Mutations in a minibinder against a bacterial UPF0033 domain-containing protein

Target, the UPF0033 domain-containing protein: MKESDTLPLLLDITRETCPMTFVRTRLALDGMPDGGLLRVTLHGEEPLKNVTRSAKSLGHTILAIEEESDGNHILTIRKKEEG

Starting binder, 94 residues: SESRRRELIEELIELGDNILEFLLKLVKDGEPSRRERRNARRNLEEFIELAEENPEEFEEIVEEFEDDPEYGEQVIFFENILSSAESLFRMIDQ

Folding the sequences together gives this model.
Amino acid sequence: MKESDTLPLLLDITRETCPMTFVRTRLALDGMPDGGLLRVTLHGEEPLKNVTRSAKSLGHTILAIEEESDGNHILTIRKKEEG
Amino acid sequence: SESRRRELIEELIELGDNILEFLLKLVKDGEPSRRERRNARRNLEEFIELAEENPEEFEEIVEEFEDDPEYGEQVIFFENILSSAESLFRMIDQ
Repeated sequence: MKESDTLPLLLDITRETCPMTFVRTRLALDGMPDGGLLRVTLHGEEPLKNVTRSAKSLGHTILAIEEESDGNHILTIRKKEEG
Repeated sequence: SESRRRELIEELIELGDNILEFLLKLVKDGEPSRRERRNARRNLEEFIELAEENPEEFEEIVEEFEDDPEYGEQVIFFENILSSAESLFRMIDQ
């Protein structure tokens, strides 16, 4: 299966507050294979900002940020490839 | 002043890394030992004390490194530790 065809891992942290949004996203990314996709559903601008910045700082790629009803955001992250 | 600032950064990194490692273990399997909880509590107390005793230097460190490719994630986490201190103590003490 090609990397781009890999089904995303889903993470719902809409009920979490910082720093647990950060921690749970980091744990999910750490457990994923390189190049894998993570779709994170989170609520509010602060978790969106923090998780996005954290993922970028770790070297992962933000592929998309989608808005949903109810103030939720869906963040799609590709895990970096370390070689 | 630069030497003291570097010492502060190194201490914050060590303490913060230990706190993060504890939280990752807590989320992953949820059963830290009593020793691990005591160590995490001590690290959190020392982190908060150090940051609160050096508030201007702490803010400058966060601003300087928040976009740094190596340390950015860590300083973002540092800010979260301070803003969530009460919640973190409760998580550790459970």

The site was a mostly helical patch of the target, with nonpolar P19, M20, F22, V23, L27 and L58 alongside the arginines R24, R26 and R53. The binder met it with L23, L24 and V27 on helix 1, E66 on helix 3, and a stripe of helix 4 from E73 to M91. All structures and binding outcomes here were predicted by computation, and none was measured. Each trial mutated the parent sequence, meaning the best binder up to that point.

1. L to Q at position 23 on helix 1, with S to M at position 84 on helix 4, scored far below the parent sequence. L23 had rested against target V23, while S84 had touched target P19 and hydrogen bonded to the C18 backbone. The variant could not be placed reliably on the target. Polarity at 23 or bulk at 84 could have been responsible, and neither mutation was kept.

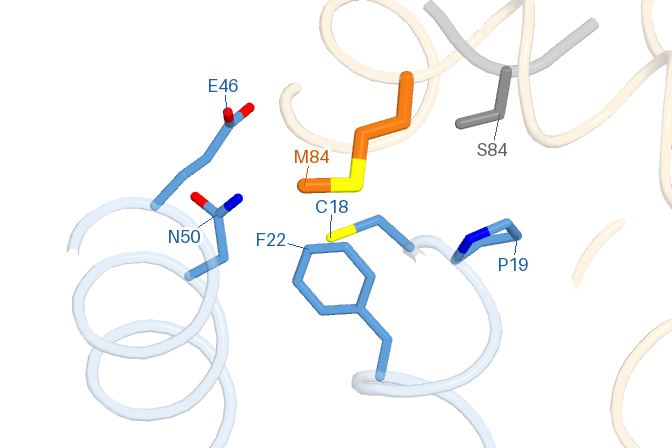
S to M at position 84 near target C18, P19 and F22, with the old side chain gray, the new one orange and target residues blue. In every panel, a dashed line is a polar contact in that particular model; only those that persist from model to model count as bonds in the text.

2. E to W at position 66 and N to F at position 80 left predicted binding about unchanged. On helix 3, W66 lay against target R53 in place of a salt bridge. On helix 4, N80 had touched target P19 and hydrogen bonded to N50, whereas F80 contacted C18, F22 and N50. Aromatic packing may have offset the lost polar bonds. The parent sequence stayed.

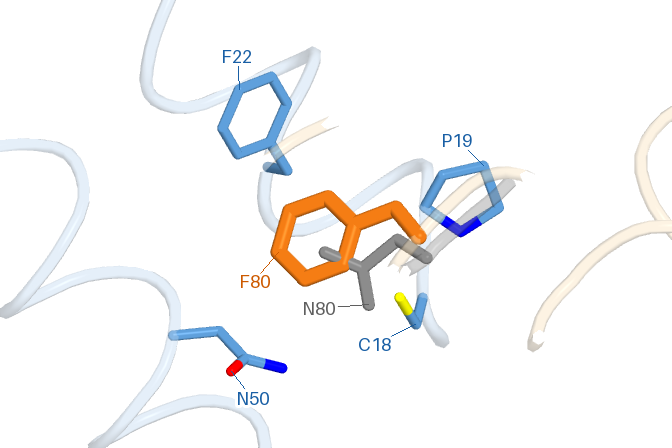
N to F at position 80, with target C18, P19, F22 and N50.

3. S to L at position 84, alone, was expected to hurt binding and was dropped. No dependable binding mode emerged. Leucine's side chain cannot make serine's hydrogen bond to the target C18 backbone, and it needs more room beside P19. A preference for a small residue here would also fit trial 1.

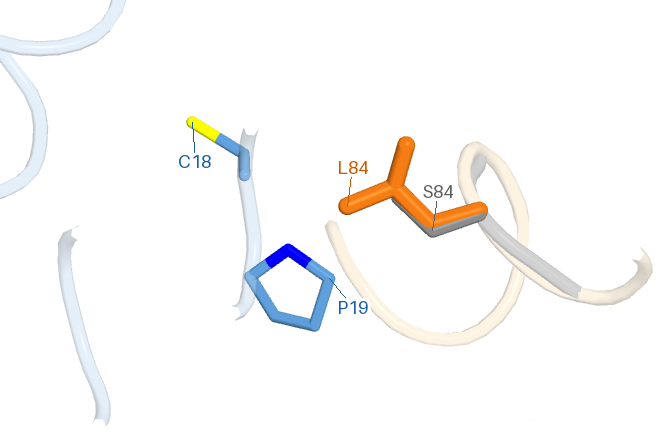
S to L at position 84, laid onto the earlier design's pose beside target C18 and P19.

4. K to G at position 28 scored about level with the parent sequence, which was retained. Both residues only grazed target L27 from helix 1, so the lysine side chain probably contributed little in this setting.

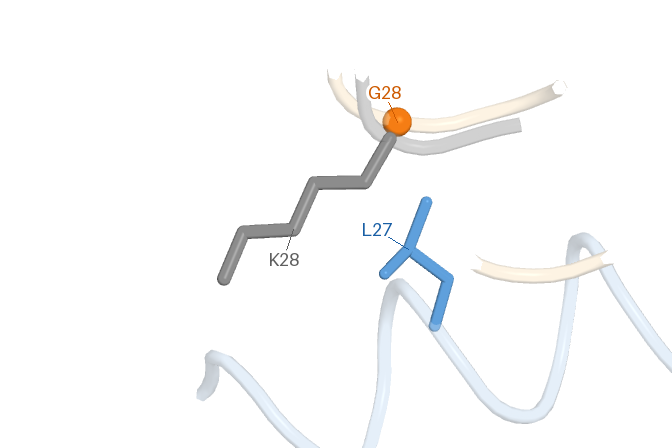
K to G at position 28, next to target L27.

5. V to A at position 27 improved predicted binding. Valine had leaned on target R24 and L27 from helix 1. Alanine gave up L27, stayed against R24 and added a backbone hydrogen bond to it, perhaps because the smaller side chain allowed a closer approach. This variant became the parent sequence.

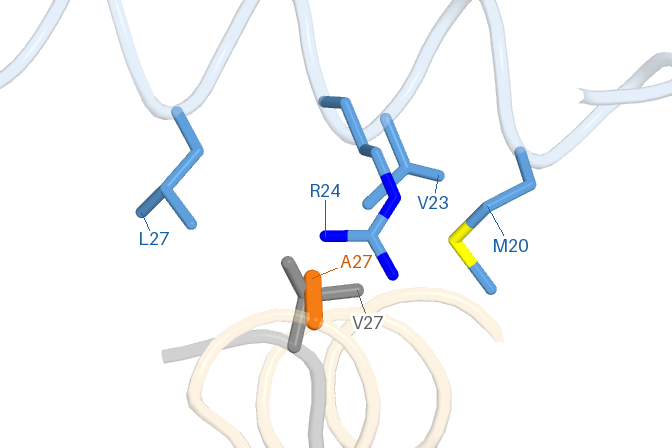
V to A at position 27, with target M20, V23, R24 and L27.

6. L to V at position 20 with N to S at position 80 made no appreciable difference to predicted binding. Position 20, on helix 1, remained at the fringe near target R26. S80 touched target C18 and P19 instead of hydrogen bonding to N50. Binder A27 and E73 also lost their backbone hydrogen bonds, at no evident net cost. Neither mutation was carried forward.

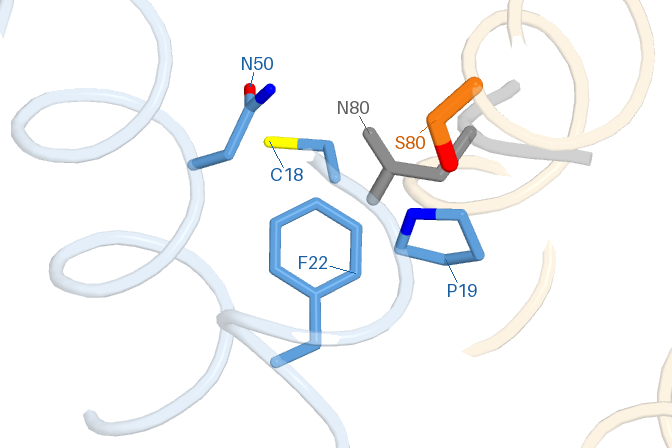
N to S at position 80, among target C18, P19, F22 and N50.

7. P to V at position 32 and L to I at position 88 were together predicted to stabilize the complex, and both joined the parent sequence. Position 32 lay in a loop with no lasting target contact, while I88 on helix 4 met target P19 as leucine had. Binder S84 and M91 gained contact with P19, and binder L20 with target F22. That suggested a subtle reseating of the binder, which could not be credited to either mutation alone.

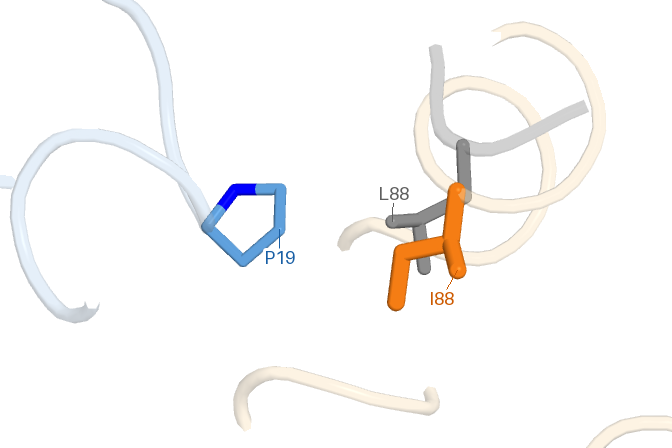
L to I at position 88, beside target P19.

8. N to H at position 80 was predicted to be neutral and was not adopted. Asparagine's hydrogen bond to target N50 gave way to ring contacts with F22 and N50, apparently an even trade.

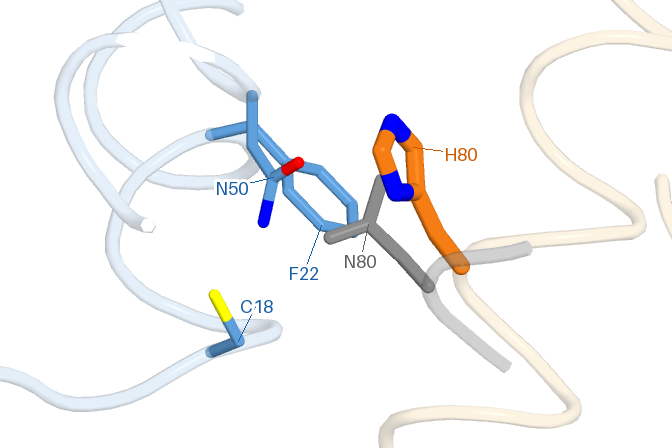
N to H at position 80, with target C18, F22 and N50.

9. L to F at position 20 scored on a par with the parent sequence. Leucine had touched target F22, and the larger ring reached V23 and R26 too. Binder A27 gained contact with target R24, while binder M91 lost target P19. The wider reach brought no net advantage, so leucine stayed.

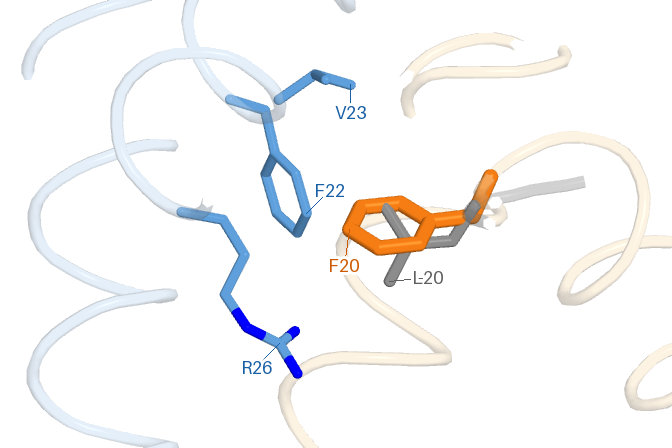
L to F at position 20, with target F22, V23 and R26.

10. L to D at position 24 reduced predicted binding and was discarded. Leucine had spanned target V23, R26 and L27 from helix 1, whereas aspartate made only a salt bridge to R26. The contacts gained in trial 7 disappeared, although others formed with target P19 and T17. The charge pair probably could not repay the lost nonpolar packing and the cost of stripping water from a carboxylate.

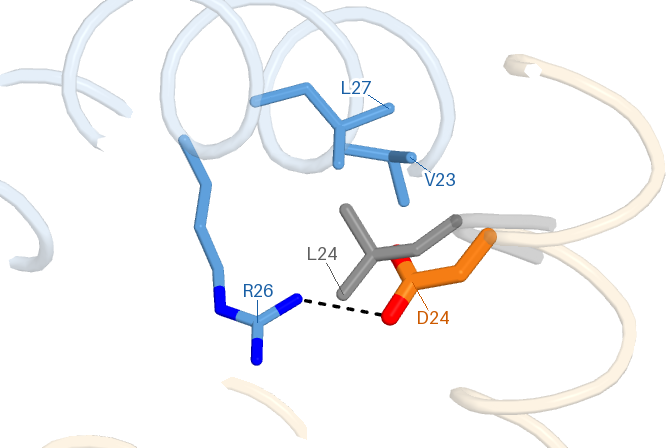
L to D at position 24, facing target V23, R26 and L27.

11. With E to L at position 66 and M to F at position 91, predicted binding held steady. L66 lay along target R53 without the salt bridge. On helix 4, F91 kept methionine's contact with target M20 but lost P19, and binder I76 picked up target F22. The pair was tolerated but not kept.

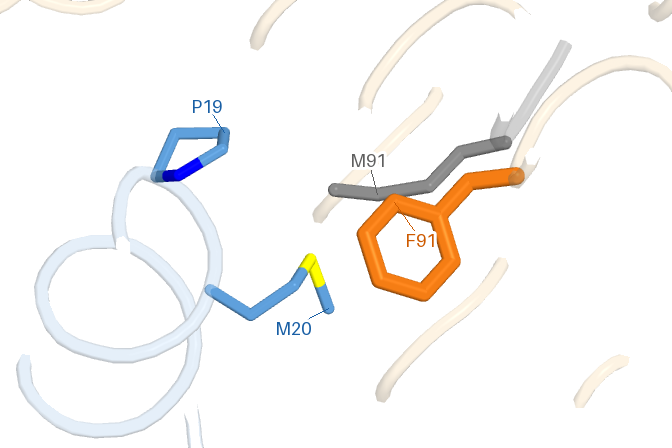
M to F at position 91, near target P19 and M20.

12. E to I at position 73 and I to Q at position 76, both on helix 4, scored about the same as the parent sequence, which stood. I73 lost the salt bridge to target R26 and the backbone hydrogen bond to S57, but kept F22 and L58 and added S54. Q76 stayed against target R53 and hydrogen bonded to S57, while binder D67 paired with R53. These gains may have balanced the losses.

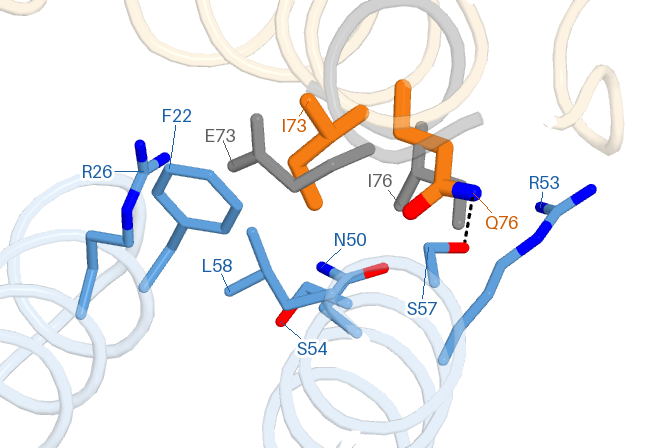
E to I at position 73 and I to Q at position 76, with target F22, R26, R53, S54, S57 and L58.

13. L to F at position 20 with E to Q at position 66 was expected neither to help nor to hurt, and was set aside. F20 again covered target F22, V23 and R26, and binder M91 again lost target P19. Q66 replaced the salt bridge to target R53 with a hydrogen bond. Since F20 alone had been neutral, the charge at 66 looked dispensable.

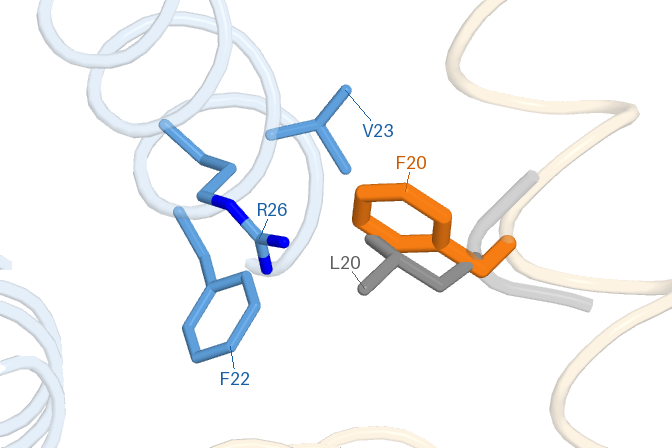
L to F at position 20, alongside target F22, V23 and R26.

14. S to R at position 83 left predicted binding essentially unchanged. Serine on helix 4 had scarcely reached target E46, and arginine formed a salt bridge with it. Such pairs often yield little when water competes for both charges, which may have applied here. Serine was retained.

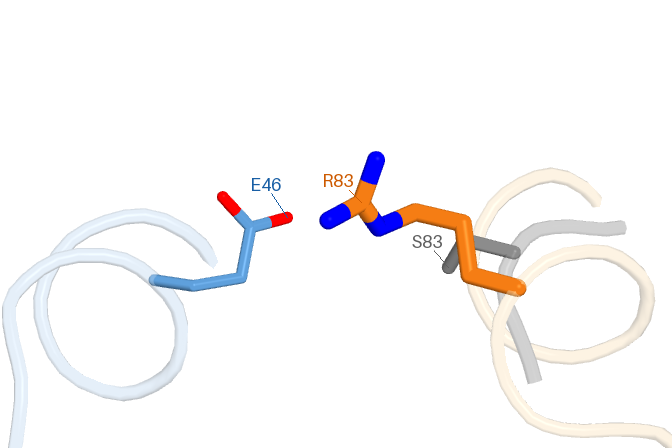
S to R at position 83, opposite target E46.

15. E to R at position 66 scored level with the parent sequence, which again stayed. A salt bridge to target R53 became two neighboring positive charges, so the contacts did not explain the lack of a penalty. Possibly these flexible side chains were well enough solvated for charge to matter little.

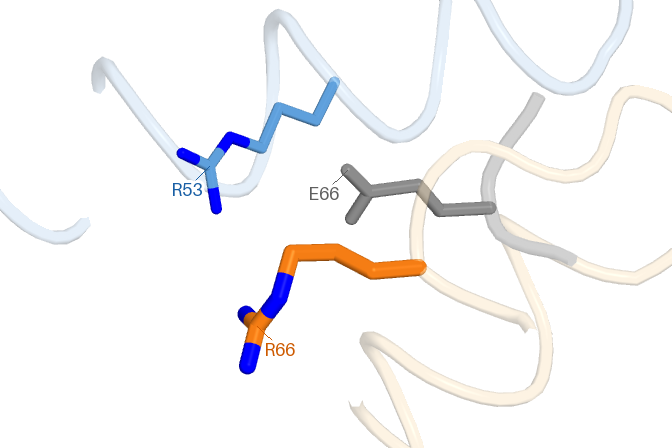
E to R at position 66, near target R53.

16. L to Y at position 24 and I to N at position 76 were predicted to destabilize the complex and were dropped. Y24 kept leucine's contacts with target V23, R26 and L27 and added a hydrogen bond to R26. N76 left target R53 and hydrogen bonded to S57, which lost its backbone bond with binder E73. Tyrosine's bulk, the lost R53 packing or asparagine's low helix propensity might have been the cost, but neither mutation was tried alone.

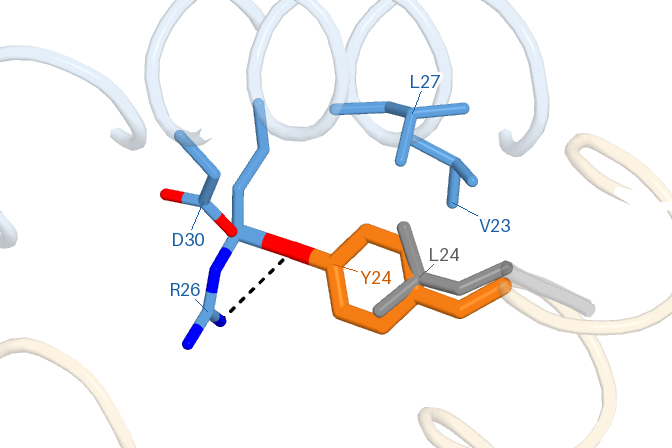
L to Y at position 24, with target V23, R26, L27 and D30.

17. K to F at position 28 sharply reduced predicted binding and was rejected. By now the lysine rested on target L27, and the variant gave no trustworthy placement to compare. Glycine had been tolerated in an earlier parent sequence, so a rigid, bulky ring seemed a likelier problem than the lost charge.

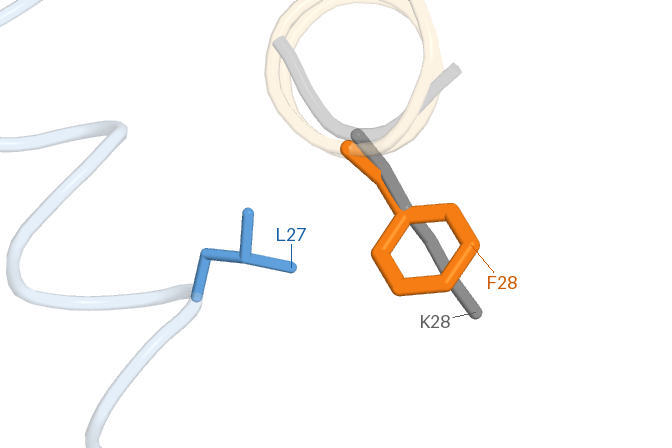
K to F at position 28, beside target L27.

18. N to I at position 80 scored far above the parent sequence and was kept. Isoleucine exchanged the hydrogen bond to target N50 for packing against P19, F22 and N50. Binder E73 gained a hydrogen bond to target S54, and binder S84 a contact with target C18. Histidine had been neutral here, as had the pairs containing phenylalanine or serine. Only isoleucine touched both P19 and F22, so its compact, branched shape probably mattered along with its hydrophobicity.

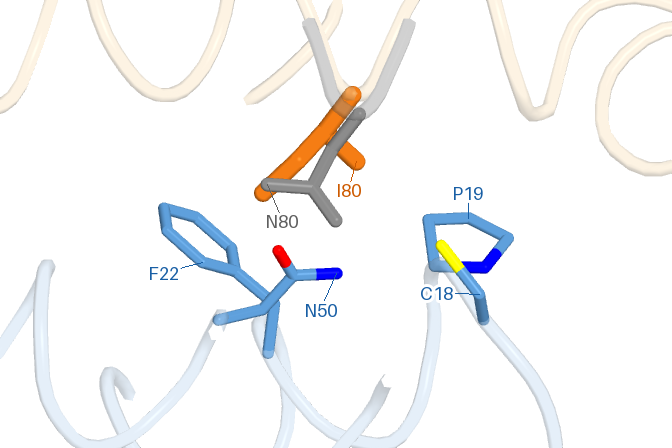
N to I at position 80, among target C18, P19, F22 and N50.

The best design overall came from trial 18: SESRRRELIEELIELGDNILEFLLKLAKDGEVSRRERRNARRNLEEFIELAEENPEEFEEIVEEFEDDPEYGEQVIFFEIILSSAESIFRMIDQ

It carried V to A at position 27, P to V at position 32, N to I at position 80 and L to I at position 88. Its interface was confidently modelled, and its predicted binding was far better than that of the starting binder.

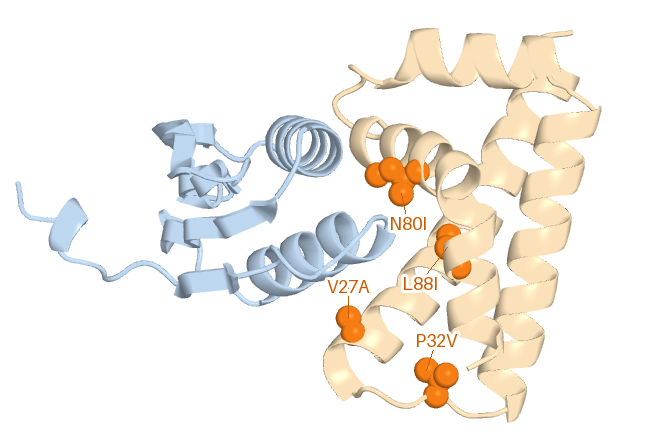
The final complex, with the target pale blue, the binder pale orange and side chains that differ from the start as orange spheres.

For this target, the predictions favored closely fitted nonpolar side chains over the stretch from P19 to L27. On binder helix 4, that meant isoleucine at 80 against target P19 and F22, with a small serine at 84 beside C18. Binder F77, I88 and M91 completed that face, although F77 was never varied and I88 was only tested together with V32. On helix 1, the favored set was leucine at 24, alanine at 27 and, on weaker evidence, leucine at 23.

Charge pairing counted for less. Binder position 66 tolerated aromatic, aliphatic, polar and positive replacements, and an extra salt bridge from 83 or a larger ring at 20 brought no predicted gain. Binder E73 and I76 covered the region around target R26, R53 and S57, but could be replaced together by isoleucine and glutamine. The predictions argued against large side chains at 84, aspartate at 24, phenylalanine at 28, and tyrosine at 24 combined with asparagine at 76.